User: Which surface of the Tat pathway signal sequence domain protein from Rhodospirillales does this 66-residue minibinder cover?

Target: MRGAGIFAAGIVYFAGASLAQTPAAEPAAPAPAAATAAEPISIELNKLEPQDKACRAYLVLSNPGGPDITDLKLDLILFSPEQIIERRIAVGLAPLPMGKTTVKLFDIDGQDCTKIGSVLINEVMACTGADGAVADCAKRITPTSRVNAKLFK

Starting binder: MLTIEELKEKLEKEGIKVEIRTKEVNGYPYTIDIEYTPEQRPLVDELISKVEVGNFDLKEIRRRRR

Reply: It covers a face built mostly of beta strands. The binder's third strand pairs with the target backbone at Arg88 and Ala90. Its second helix lies against target Met125, near the charged Asp75, Arg88 and Glu123, while its first strand reaches target Leu105, Phe106, Asp107 and Asp109. Every structure here, and every gain, loss or lack of change, is computed rather than measured.

User: What does L58V do to the starting design?

Reply: This mutant is predicted to bind far worse. Binder Leu58, in the third strand, shares a backbone hydrogen bond with target Arg88 and rests against it. Valine is shorter and may not reach as well, but the mutant cannot be placed reliably on the target, so that is an inference.

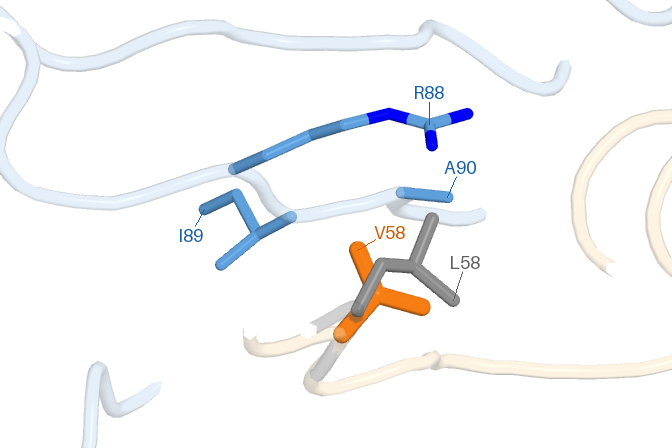
L58V beside target Arg88, Ile89 and Ala90, with the old side chain gray, the new one orange and target residues blue. Only one of the repeated predictions is pictured each time, with dashes for its possible hydrogen bonds; the text goes by what most predictions agree on, which may be fewer bonds.

User: And D45F, in the second helix?

Reply: The modelled interaction gets much weaker. Binder Asp45 forms a salt bridge with target Arg88 and touches Met125, although it also sits near the target's acidic Asp75 and Glu123. Phenylalanine removes both the repulsion and the bridge. Its contacts are uncertain, but the result suggests the bridge matters more.

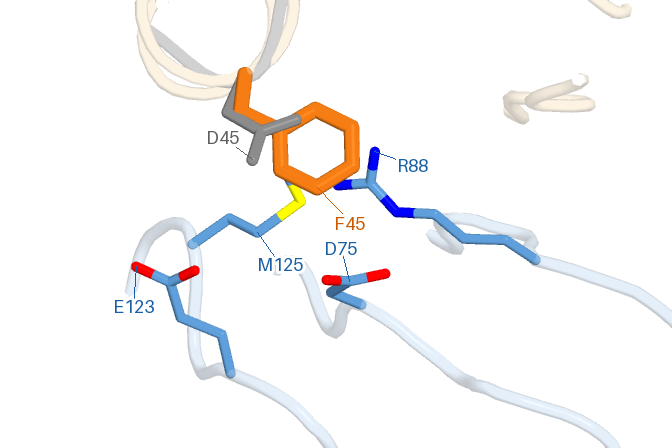
D45F laid onto the starting pose, with target Asp75, Arg88, Glu123 and Met125.

User: How does Y36M fare?

Reply: It ranks far worse. From the second strand, binder Tyr36 hydrogen-bonds to target Arg88. Methionine has no hydroxyl to offer, which could explain the drop, though no dependable binding arrangement emerges to check this against.

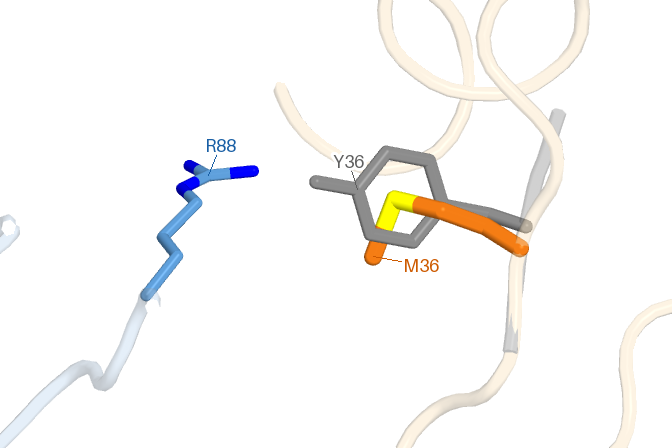
Y36M overlaid on the starting pose, next to target Arg88.

User: What about G54Q?

Reply: Predicted binding is much weaker. Binder Gly54, in the loop before the third strand, only grazes target Gly92. With glutamine the binder's placement is unresolved, and the contacts do not explain so large a loss.

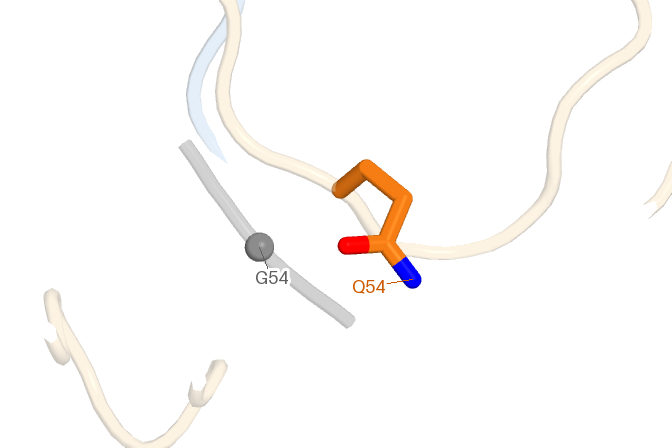
G54Q, with no target residue close enough to be drawn.

User: What happens with D45Y?

Reply: It is predicted to destabilize the complex greatly. Tyrosine can hydrogen-bond, but like phenylalanine it is bulky and lacks the charge that pairs binder Asp45 with target Arg88. Either feature might be responsible, and the model is too uncertain to show new contacts.

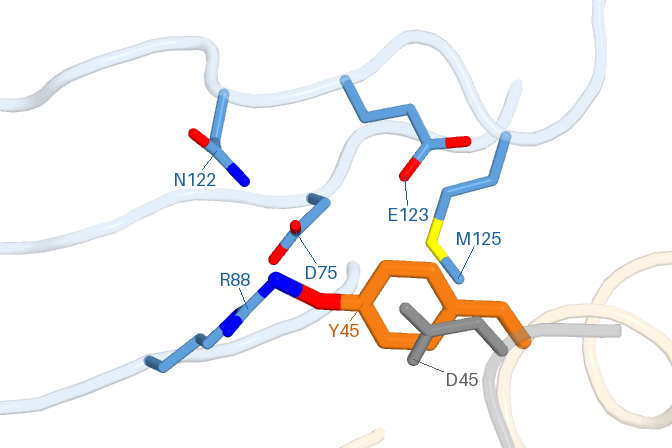
D45Y among target Asp75, Arg88, Asn122, Glu123 and Met125.

User: And the pair Y36K+V51R?

Reply: Together they rank far worse. Binder Tyr36 hydrogen-bonds to target Arg88, and the backbone of binder Val51, in a loop, bonds to target Lys73. Both substitutions bring positive charge toward positive target residues, so repulsion is plausible. The mutant has no trustworthy pose, however, and neither substitution can be blamed alone.

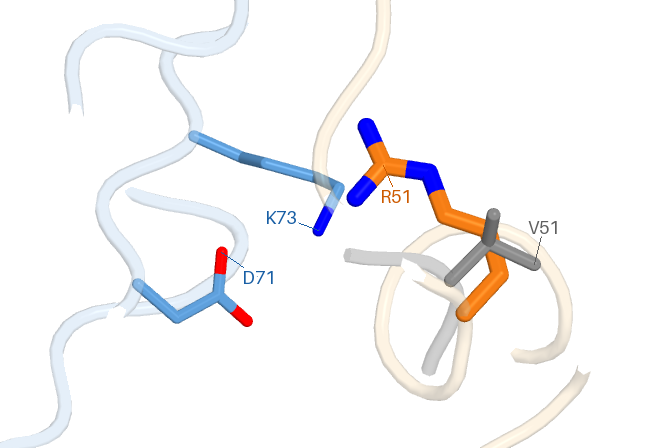
V51R from the double mutant, laid onto the starting pose near target Asp71 and Lys73.

User: What does R41Y do?

Reply: The mutant is predicted to bind much worse. Binder Arg41, on the second helix, makes a salt bridge with target Asp75 while lying near the like charge of target Arg88. Where tyrosine would settle is unclear, but giving up the bridge probably costs more than easing the repulsion returns.

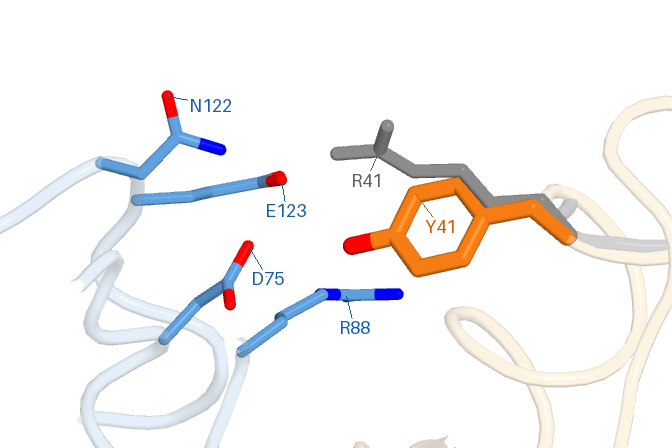
R41Y superimposed on the starting pose, with target Asp75, Arg88, Asn122 and Glu123.

User: How about D45E+N55D?

Reply: The modelled interaction becomes far weaker. Glutamate keeps the charge that binder Asp45 presents to target Arg88, on a longer side chain. Binder Asn55, in the third strand, brushes target Ala90, Val91, Gly92 and Phe106, a largely nonpolar patch that may disfavor aspartate. No reliable complex is predicted, and the two effects cannot be separated.

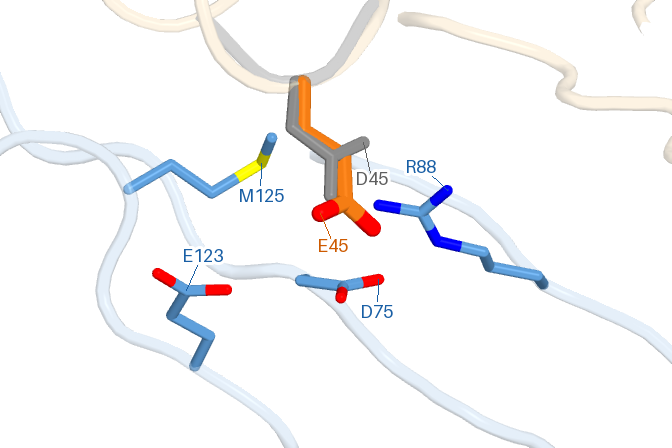
D45E from the double mutant, laid onto the starting pose with target Asp75, Arg88, Glu123 and Met125.

User: And I48L?

Reply: It ranks far worse, so the starting sequence remains the working design. Binder Ile48, in the second helix, sits against target Met125. Leucine has the same size but branches differently, hinting that shape matters here, although its own contacts cannot be determined.

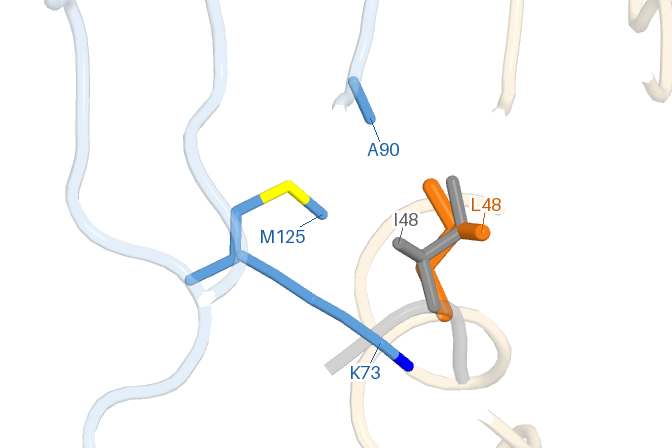
I48L near target Lys73, Ala90 and Met125.

User: What comes of E52P+N55V?

Reply: This mutant is predicted to bind better and becomes the working design. Where binder Asn55 only brushed the target, Val55 nestles against Phe106, a natural partner for a nonpolar side chain. In the binder loop, Glu52 skimmed target Lys73, and Pro52 likewise makes only glancing contact with Asp71, Lys73 and Gly92, though it may stiffen the loop. Either substitution could supply the gain.

Other contacts shift too. Binder Asp57 now touches target Ile89, while binder Val25 leaves target Phe106, binder Asn26 leaves target Lys104, and binder Tyr28 loses its hydrogen bond to the backbone of target Ala94.

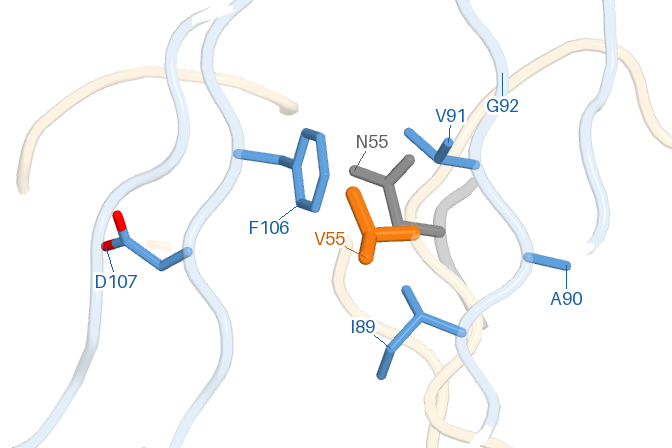
N55V from the double mutant, with target residues including Ala90, Val91, Gly92 and Phe106.

User: What does V51L do on that background?

Reply: Predicted binding is weaker, so Val51 stays. Leucine preserves this loop position's backbone hydrogen bond to target Lys73, and binder Phe56 gains contact with that lysine. The contacts do not account for the decline.

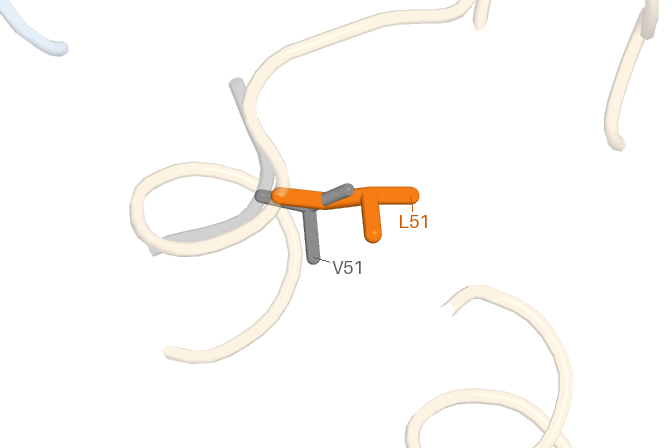
V51L, with no target residue near enough to show.

User: And K23S?

Reply: It ranks about the same, and the working design keeps Lys23. In the binder's first strand, that lysine forms a salt bridge with target Asp109, whereas serine makes no lasting contact. The bridge seems to add little, perhaps because binder Arg21 also pairs with Asp109.

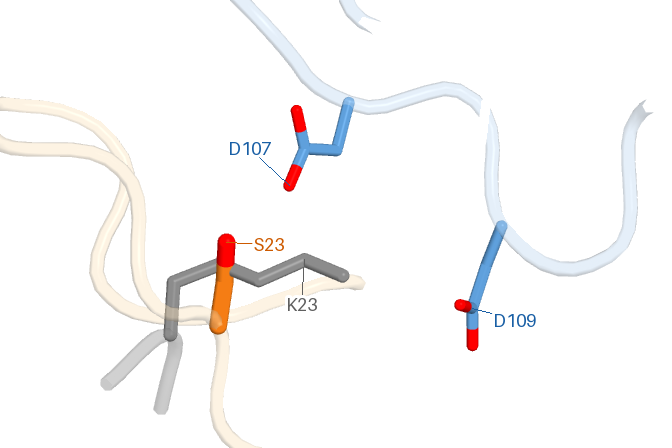
K23S beside target Asp107 and Asp109.

User: How does V53G turn out?

Reply: The modelled interaction gets stronger, and the substitution is carried forward. Binder Val53 scarcely reached target Lys73, but Gly53 hydrogen-bonds to it through the backbone, and binder Phe56 now leans on the same lysine. Glycine's conformational freedom may let the loop turn its backbone toward the target.

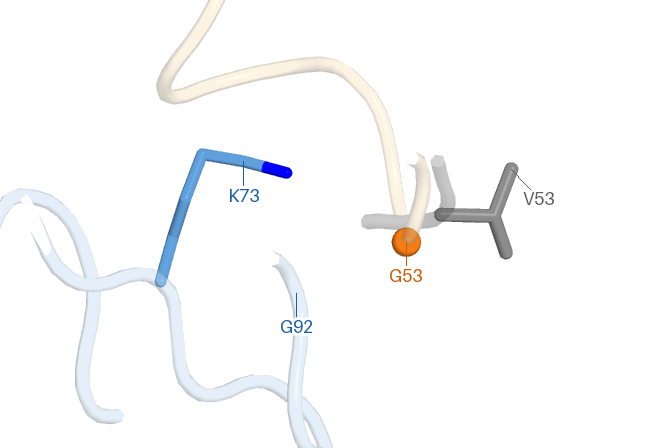
V53G with target Lys73 and Gly92.

User: What about G54N?

Reply: It is predicted to stabilize the complex and joins the working design. By now binder Gly54 has a backbone-to-backbone hydrogen bond with target Gly92, which Asn54 retains. The new contacts lie elsewhere, with binder Tyr28 settling against target Val91 and Phe106, so the benefit may be indirect. Asparagine adopts glycine-like turn shapes more readily than glutamine, which could explain the contrast with G54Q, but that mutant also had different neighboring residues.

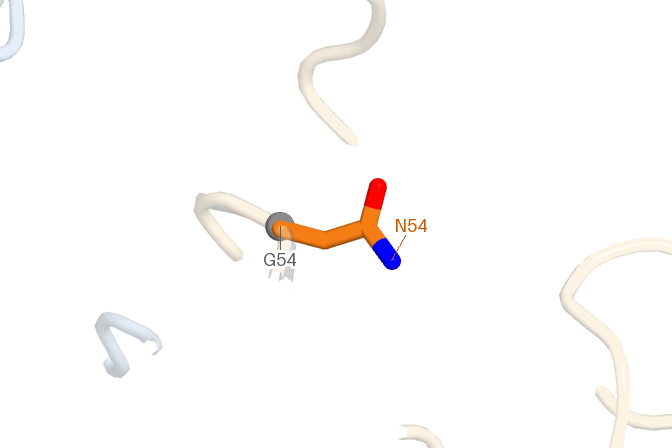
G54N, with no target residue within drawing distance.

User: What is the effect of G53Q?

Reply: It is predicted to bind far worse, and Gly53 stays. The loop position trades its backbone bond to target Lys73 for contact with target Ala94 and a hydrogen bond to that residue's backbone. Binder Val25 also loses touch with target Asp107. Since glycine outranks both valine and glutamine here, a side chain probably hinders the approach to Lys73.

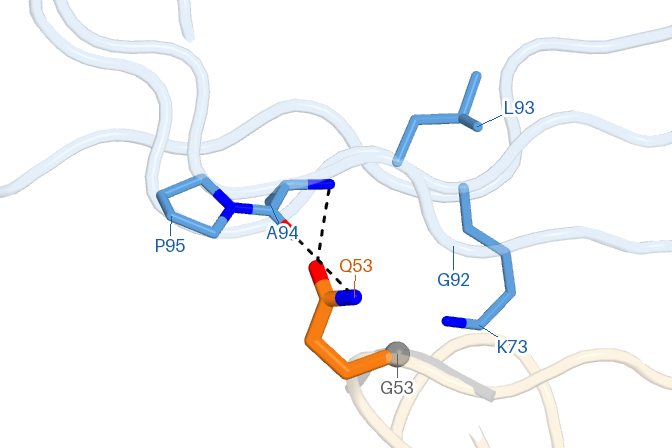
G53Q with target Lys73, Gly92, Leu93, Ala94 and Pro95.

User: And S49N?

Reply: Predicted binding is much weaker, so Ser49 is retained. This second-helix serine lies against target Met125, and asparagine keeps that contact while adding a hydrogen bond to the methionine's backbone. Elsewhere, binder Asn26 swaps its packing against target Leu105 for a bond to that residue's backbone and contact with target Lys104. Binder Val25 and Tyr28 lose target Asp107 and Val91, respectively. The larger side chain may shift the binder, spoiling distant packing.

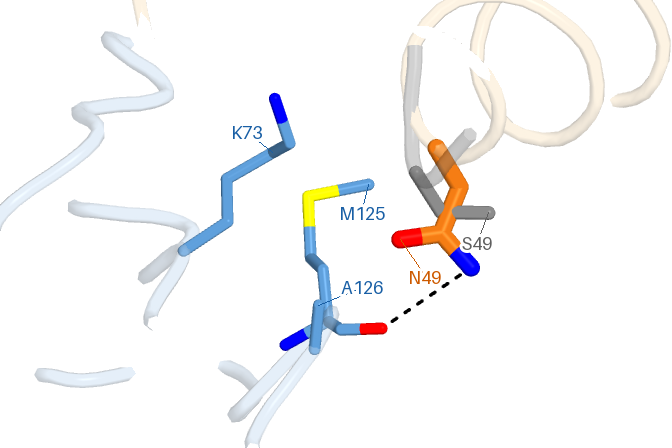
S49N near target Lys73, Met125 and Ala126.

User: Which design is best overall, and what does this target want from a binder?

Reply: The best carries E52P+V53G+G54N+N55V. It ranks far better than the start, and its interface is predicted with confidence.

Final binder: MLTIEELKEKLEKEGIKVEIRTKEVNGYPYTIDIEYTPEQRPLVDELISKVPGNVFDLKEIRRRRR

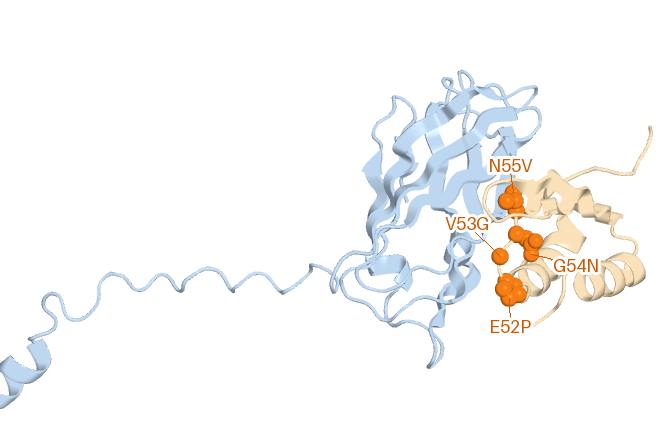
The whole final complex, with the target pale blue, the binder pale orange and side chains that differ from the start as orange spheres.

The predictions favor backbone pairing from binder Asn54, Phe56 and Leu58 to target Gly92, Ala90 and Arg88, with leucine preferred over valine at 58. Around target Arg88 and Asp75, they favor matched polar partners on the binder: hydrogen-bonding Tyr36, positive Arg41 and negative Asp45. Against target Met125, they favor binder Ile48 and the small Ser49.

The modelled gains come from binder positions 52 to 55: glycine at 53 to bring the backbone to target Lys73, asparagine at 54, and proline at 52 together with a nonpolar valine at 55 facing target Phe106. Binder Lys23 appears dispensable.

On the binder, the predictions argue against aromatic replacements at 41 and 45, methionine at 36, positive charges at 36 and 51 together, leucine at 48 or 51, and larger side chains at 49 or 53, even when these offer a new hydrogen bond.